Interviewer: The target is a thioredoxin family protein from the Bacteroidota/Chlorobiota group, with this sequence: MDVLIIATKDCSHRPILEKKMKEMDVEYTVKYVEDDPETMRKYQIRNSPNLVVNEELVFSPSPDRSLPSDEELKNFINRED

The starting design is this minibinder: SIDVRKIVLEKADEVGLSKEDAEELADMIVKMLKKATGGGEVEDLSDEQLDKIRNMFINYAEEDMVDPEVGKKMKKAIIEVFKIIKKLKNQ

Backbone model:
Amino acid sequence: MDVLIIATKDCSHRPILEKKMKEMDVEYTVKYVEDDPETMRKYQIRNSPNLVVNEELVFSPSPDRSLPSDEELKNFINRED
Amino acid sequence: SIDVRKIVLEKADEVGLSKEDAEELADMIVKMLKKATGGGEVEDLSDEQLDKIRNMFINYAEEDMVDPEVGKKMKKAIIEVFKIIKKLKNQ
């Protein structure tokens, strides 16, 4: 299972998402928008933070939701198998 | 009735948003207003409801957008869009 967080370096919500991954004992990587234009193009990233599981973009923020809920996170991580 | 998509696209163009960013903004605003009306008309929303939705979009443009220049342009467009909607709703 590959878990990737894509965010800006100054994103205030990225550390919260990382904390949740660590609490769930999930291994993840972070790629920064500023450093990785190819990843940005691959997933058509325009906002931050984003969650990618096994190369599928499962979360991007919207005006009414800056982060996924804990229940949504568990579903994204656990439904892989 | 009020043509929200047309208003958003016109104001986004005026501030220099790309077609792609303008269409995305329009999709989000149209969807949020439709949700808020419960399938009714935008004219039925109160000024207070419109202000709350406007502020949600401003916060998104300021805090969550990757490109700060795109975020600034979106904010300007959002402000004008909701100003026009409120004006038309209250005529």
């Amino acid at each position: 299972m590959d878990v990737l967080i894509i965010a800006t370096k100054d994103c205030s919500h990225r550390p919260i998402l990382e904390k949740k991954m660590k609490e769930m004992d999930v291994e993840y990587t972070v790629k920064y928008v500023e450093d990785d234009p190819e990843t940005m193009r691959k997933y058509q990233i325009r906002n931050s933070p984003n969650l990618v599981v096994n190369e599928e973009l499962v979360f991007s923020p919207s005006p009414d939701r800056s982060l996924p809920s804990d229940e949504e996170l568990k579903n994204f991580i656990n439904r892989e198998d | 009735s009020i043509d929200v998509r047309k208003i958003v696209l016109e104001k986004a163009d005026e501030v220099g948003l790309s077609k792609e960013d303008a269409e995305e903004l329009a999709d989000m605003i149209v969807k949020m207003l439709k949700k808020a009306t419960g399938g009714g008309e935008v004219e039925d929303l109160s000024d207070e409801q419109l202000d709350k939705i406007r502020n949600m979009f401003i916060n998104y443009a300021e805090e969550d957008m990757v490109d700060p220049e795109v975020g600034k342009k979106m904010k300007k467009a959002i402000i004008e869009v909701f100003k026009i909607i409120k004006k038309l709703k209250n005529q």

Designer: Every structure and change in binding here is computed rather than measured, with outcomes reflecting how a predictive model rates each variant's interface.

Interviewer: With the starting design as the reference, what does Y60D do?

Designer: It scores far below the reference. Tyr60, in the binder's third helix, hydrogen-bonds to the target's Asn47 and lies against its Ser62 and Pro63. A short, charged aspartate probably cannot cover that surface, and the model no longer places the binder reliably.

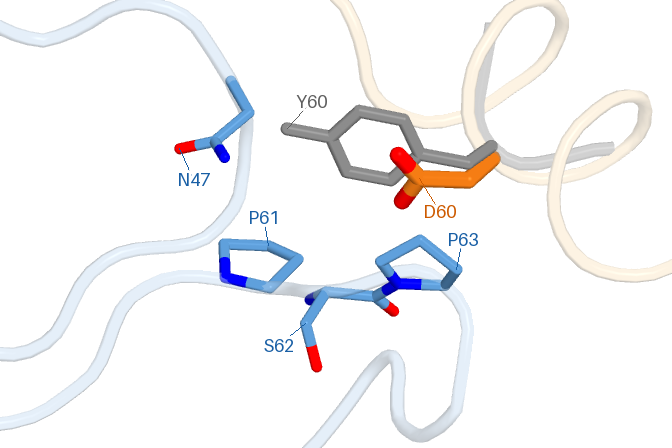
Y60D beside target Asn47, Pro61, Ser62 and Pro63, with the old side chain gray, the new one orange and the target's residues blue. Throughout, dashed lines are the polar contacts of just the one model drawn; only those that persist from model to model count as bonds in the text.

Interviewer: What about E24L/V66Y?

Designer: The pair scores below the reference. In the binder's second helix, Leu24 rests against target Arg46, where Glu24 forms a salt bridge. In the binder's loop, Tyr66 keeps valine's backbone hydrogen bond to Arg46 but trades target Thr8 and Val33 for Met40 and Ile45. Either mutation could be responsible.

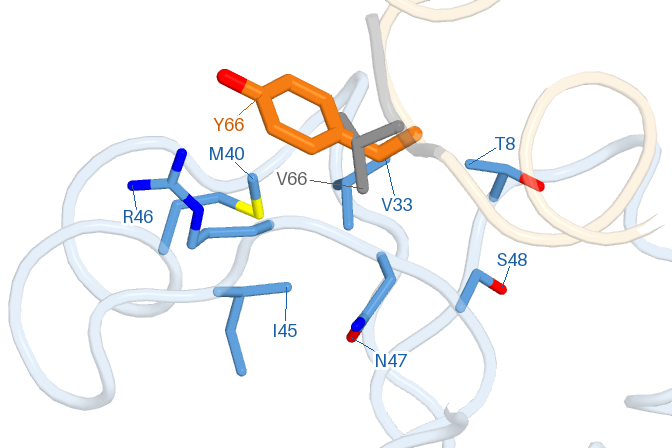
V66Y with target Thr8, Val33, Met40, Ile45, Arg46 and Asn47.

Interviewer: And E24M/Y60F?

Designer: That also falls below the reference. Binder Met24 touches target Arg46 without pairing with its charge. Phe60 still covers target Ser62 and Pro63, but has no hydroxyl to bond with Asn47. Two polar interactions disappear together, so their costs cannot be separated.

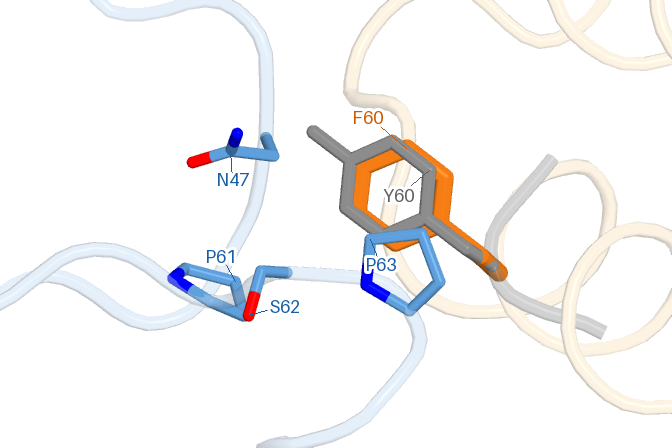
Y60F with target Asn47, Pro61, Ser62 and Pro63.

Interviewer: How does F57L fare?

Designer: It scores above the reference and takes its place. Leucine, like phenylalanine, meets target Pro63 from the third helix. Binder Met32 now reaches Pro63 too, and Tyr60 reaches target Pro61. The smaller side chain may let its neighbors settle closer around these prolines.

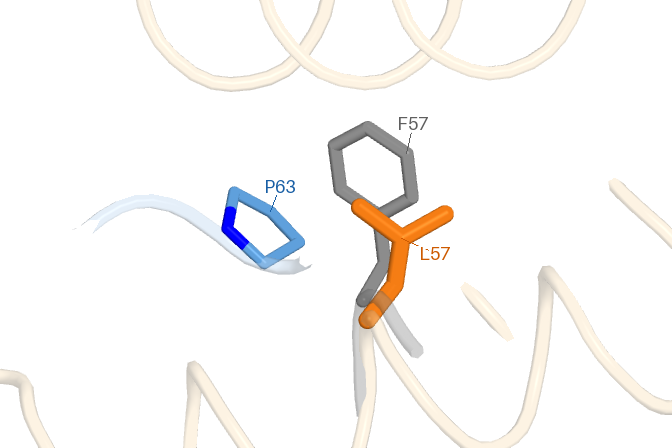
F57L next to target Pro63.

Interviewer: What happens with V66A/P68K?

Designer: This scores above the reference, and both mutations carry forward. Binder Ala66 gives up valine's contacts with target Thr8 and Val33, but keeps the backbone bond to Arg46 and still touches Asn47. In the fourth helix, Lys68 grazes target Asp10, whereas proline has no lasting contact. An easier fit for the loop or a charge attraction could explain the gain.

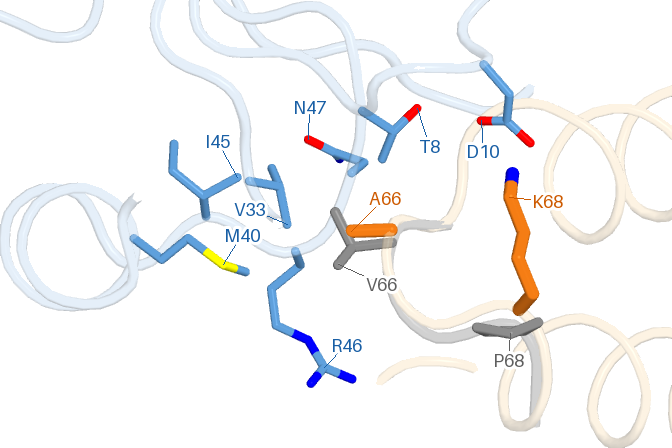
V66A/P68K with target Thr8, Asp10, Val33, Arg46 and Asn47.

Interviewer: What does M65Q do?

Designer: It lands far below the reference. Either residue in this binder loop only brushes target Arg46 and Asn47. Elsewhere, binder Met32 loses target Asp64, while salt bridges form to target Arg46 and Asp10. These contacts don't explain so large a drop; perhaps methionine supports the loop's shape.

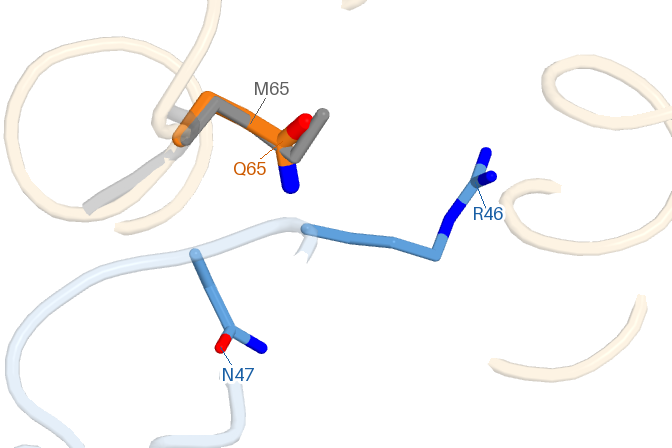
M65Q near target Arg46 and Asn47.

Interviewer: And K34E?

Designer: It scores level with the reference, which stays. Neither residue at this position in the second helix makes lasting contact with the target, which may be why reversing the charge matters so little.

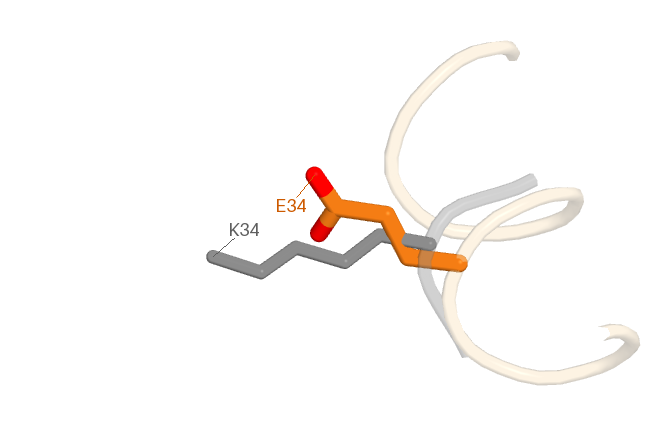
K34E, with no target residue close enough to draw.

Interviewer: What comes of Y60R?

Designer: The score is far below the reference. Arginine hydrogen-bonds to the backbone of target Ser62 and Pro63, but tyrosine's ring packing and its bond to Asn47 are gone. Binder Met32 and Leu57 lose target Pro63, and Met56 loses target Asp64. New polar contacts apparently cannot replace that snug nonpolar fit.

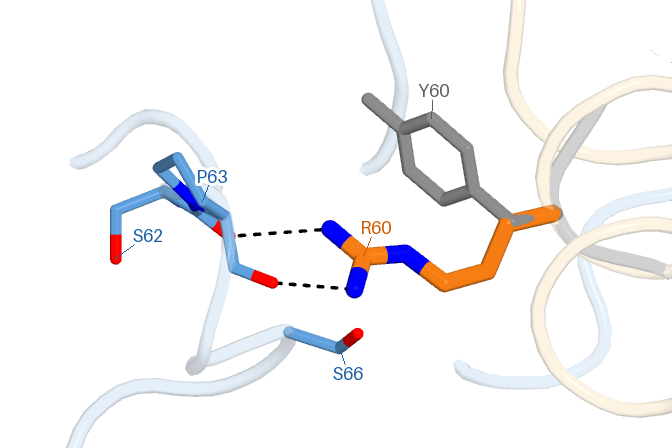
Y60R with target Ser62, Pro63 and Ser66, the old binder laid onto the new pose.

Interviewer: How about D21A/E63R?

Designer: Together they score below the reference. Binder Ala21 loses aspartate's salt bridge to target Arg46, and Arg63 loses glutamate's faint contact with target Ser12. The missing bridge is a plausible cause, but the charge reversal could matter too.

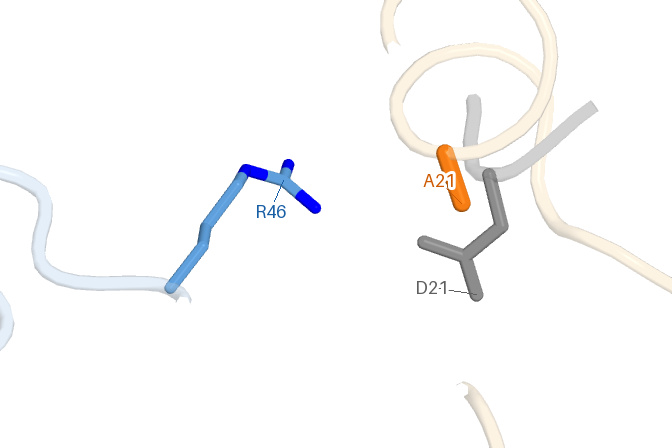
D21A near target Arg46.

Interviewer: What about D64H in the binder?

Designer: It scores above the reference and replaces it. At the end of the third helix, aspartate hydrogen-bonds to target His13, touches Pro61 and pairs backbone to backbone with Ser48. Histidine keeps that pairing, nestles against target His13, Pro61 and Ser66, and adds hydrogen bonds to Ser66 and the Ser48 backbone. Binder Lys68 also forms a salt bridge with target Asp10. A compact ring that both packs and hydrogen-bonds seems to suit this partly polar site.

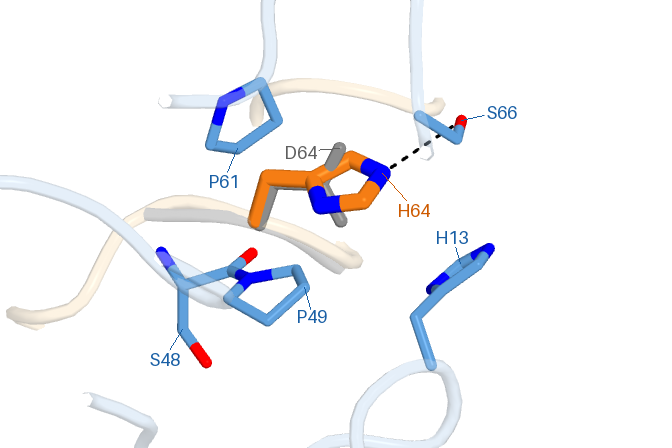
D64H among target His13, Ser48, Pro49, Pro61 and Ser66.

Interviewer: And H64Y/A66S?

Designer: That scores far below the reference. Binder Tyr64 hydrogen-bonds to target His13 and keeps the backbone pairing, but loses Pro61 and histidine's additional bonds to target Ser48 and Ser66. The binder's new Ser66 adds contact with target Val33 and another bond to the Arg46 backbone. Tyrosine may be too long here, though serine could share the blame.

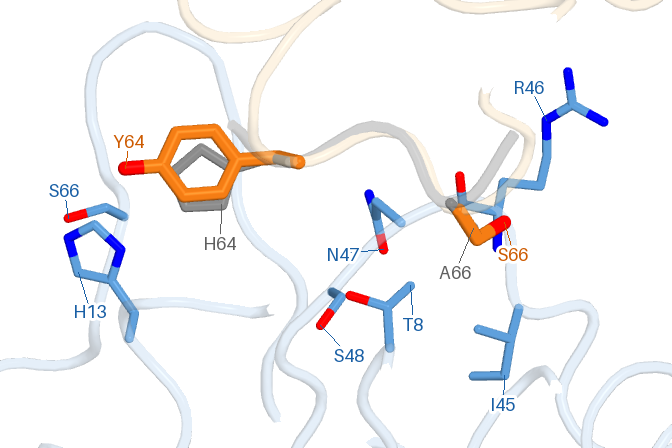
H64Y/A66S with target His13, Arg46, Asn47, Ser48 and Ser66.

Interviewer: What does K35M do?

Designer: It scores about the same as the reference and is not kept. Lys35, in the binder's second helix, forms a salt bridge with target Asp64, which methionine only skims. That bridge appears to add little to predicted binding.

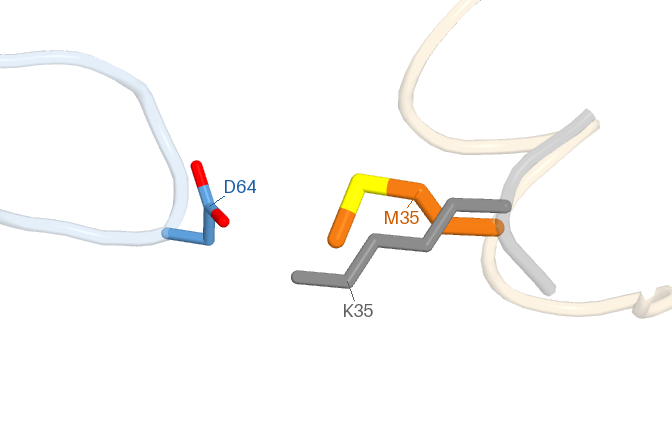
K35M beside target Asp64.

Interviewer: How does E24A/Y60G fare?

Designer: Far below the reference, with no dependable binding position predicted. The mutations remove the binder glutamate that pairs with target Arg46 and the ring covering target Pro61, Ser62 and Pro63. Earlier trials make the tyrosine the likelier cause, though this one cannot isolate it.

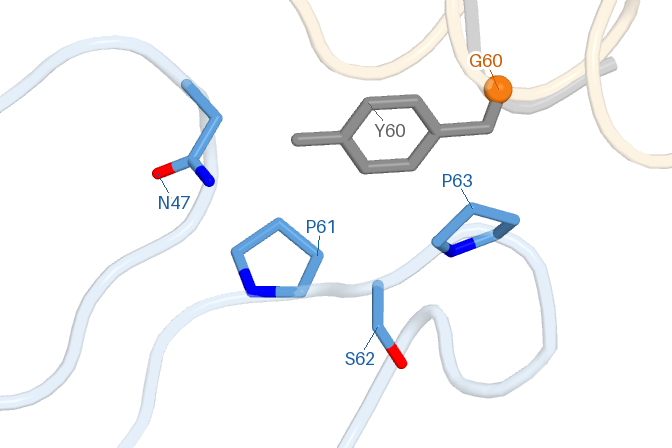
Y60G with target Asn47, Pro61, Ser62 and Pro63.

Interviewer: And M32K?

Designer: It scores below the reference. From the second helix, Met32 lies against target Pro63 and Asp64. Lysine gains a salt bridge to that aspartate but leaves the proline, and binder Met56 loses its contact with the aspartate. Nonpolar packing seems worth more here than a charge pair.

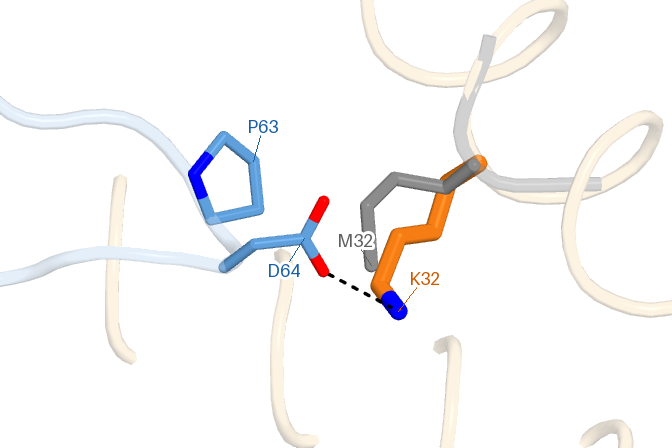
M32K with target Pro63 and Asp64.

Interviewer: What happens with the reversal K68P?

Designer: It scores on a par with the reference, so lysine stays. Proline loses the salt bridge to target Asp10, while binder Glu63 gains a hydrogen bond to target Ser12. This suggests that V66A supplies most of the earlier paired gain, although binder position 64 has changed since.

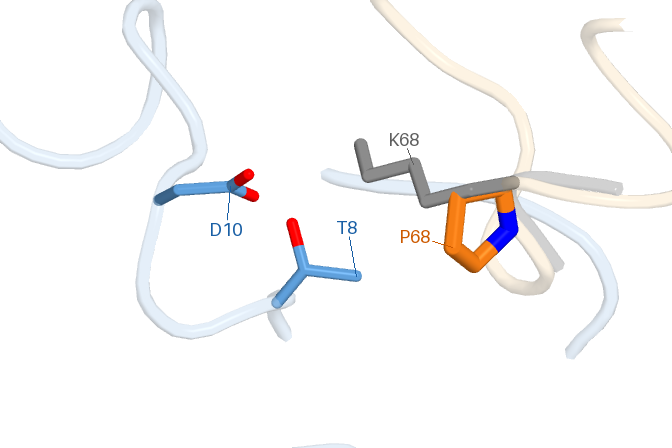
K68P near target Thr8 and Asp10.

Interviewer: What about D21N?

Designer: The score is essentially unchanged, and the reference stands. Binder Asn21 hydrogen-bonds to target Arg46 in place of aspartate's salt bridge. A neutral polar partner seems sufficient, perhaps because binder Glu24 still supplies negative charge nearby.

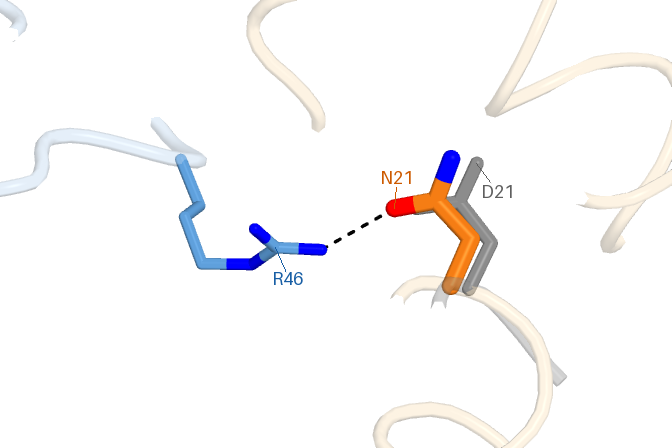
D21N next to target Arg46.

Interviewer: And E24L alone?

Designer: It roughly matches the reference and is not carried forward. Leucine gives up the salt bridge and only grazes target Arg46, and binder Ala66 stops packing against that arginine. This tolerance points toward V66Y as the cause of the drop with E24L/V66Y, though that trial has a different reference.

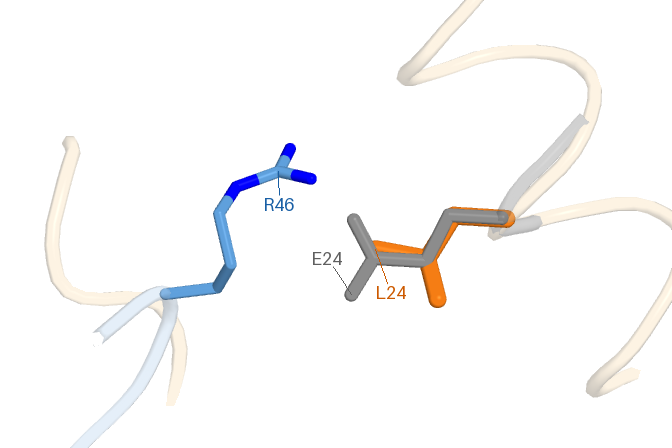
E24L next to target Arg46.

Interviewer: What does L57W do?

Designer: It scores far below the reference. Tryptophan still touches target Pro63, and binder Met56 joins it. But binder Met28 loses that proline, Lys35 loses its bridge to target Asp64, and Glu24 stops packing against target Arg46. The bulky ring probably pushes the second helix away, consistent with leucine outscoring phenylalanine.

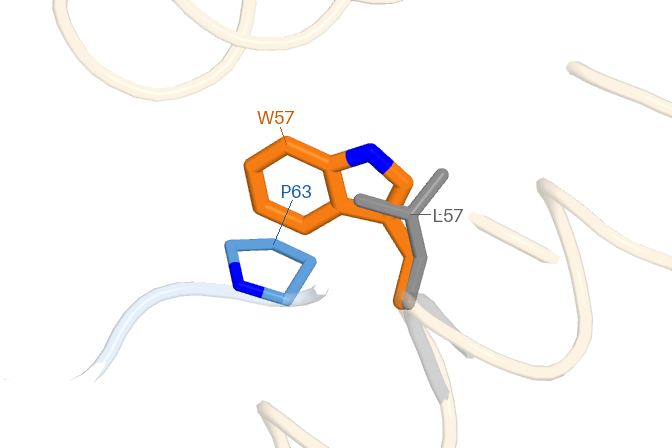
L57W against target Pro63.

Interviewer: How about Y60L?

Designer: That comes out far below the reference. Leucine still contacts target Pro61, Ser62 and Pro63 but cannot hydrogen-bond to Asn47. Binder Met56 gains Pro63, while Met32 loses target Asp64. Being nonpolar is apparently not enough; the site seems to need tyrosine's flat ring, probably with its hydroxyl.

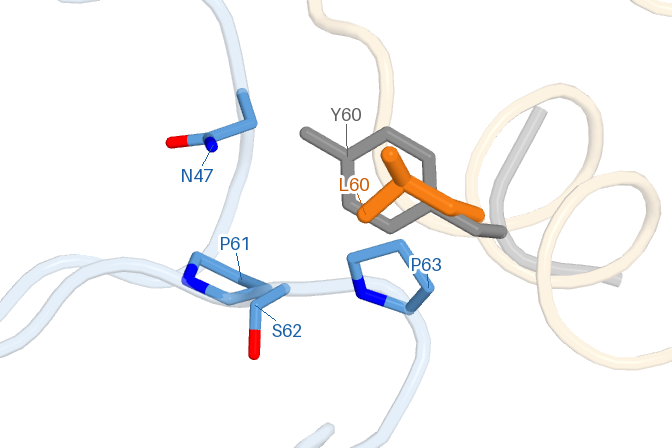
Y60L with target Asn47, Pro61, Ser62 and Pro63.

Interviewer: Which design is best overall?

Designer: The one carrying F57L/D64H/V66A/P68K, which scores far above the start and has a confidently predicted interface. Its sequence is: SIDVRKIVLEKADEVGLSKEDAEELADMIVKMLKKATGGGEVEDLSDEQLDKIRNMLINYAEEHMADKEVGKKMKKAIIEVFKIIKKLKNQ

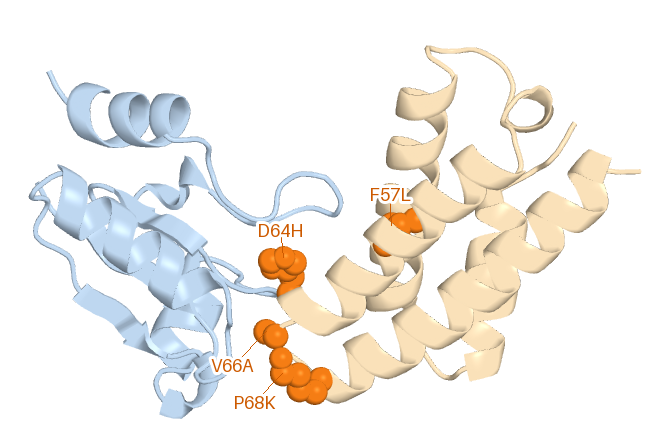
The whole final complex, target pale blue and binder pale orange, with side chains that differ from the start as orange spheres.

Interviewer: What does this target want from a binder?

Designer: The predictions favor close cover of the target's Pro61, Ser62 and Pro63. Binder Tyr60 is central, supplying a ring and a hydrogen bond to target Asn47, and every variant replacing it scores lower. Around Pro63, they favor flexible or medium-sized nonpolar side chains: binder Met28, Met32 and Leu57.

Binder positions 64 and 66 make backbone bonds to target Ser48 and Arg46. Histidine is favored at 64 for combining packing with hydrogen bonding, and probably a small alanine at 66, with methionine retained between them.

The binder's acidic residues at 20, 21 and 24 face target Arg46, but the charge at 21 or 24 can be given up singly, as can the lysine at 35 or 68. The predictions argue against extra bulk at 57, lysine at 32, glutamine at 65 and, less certainly, tyrosine at 64 or 66.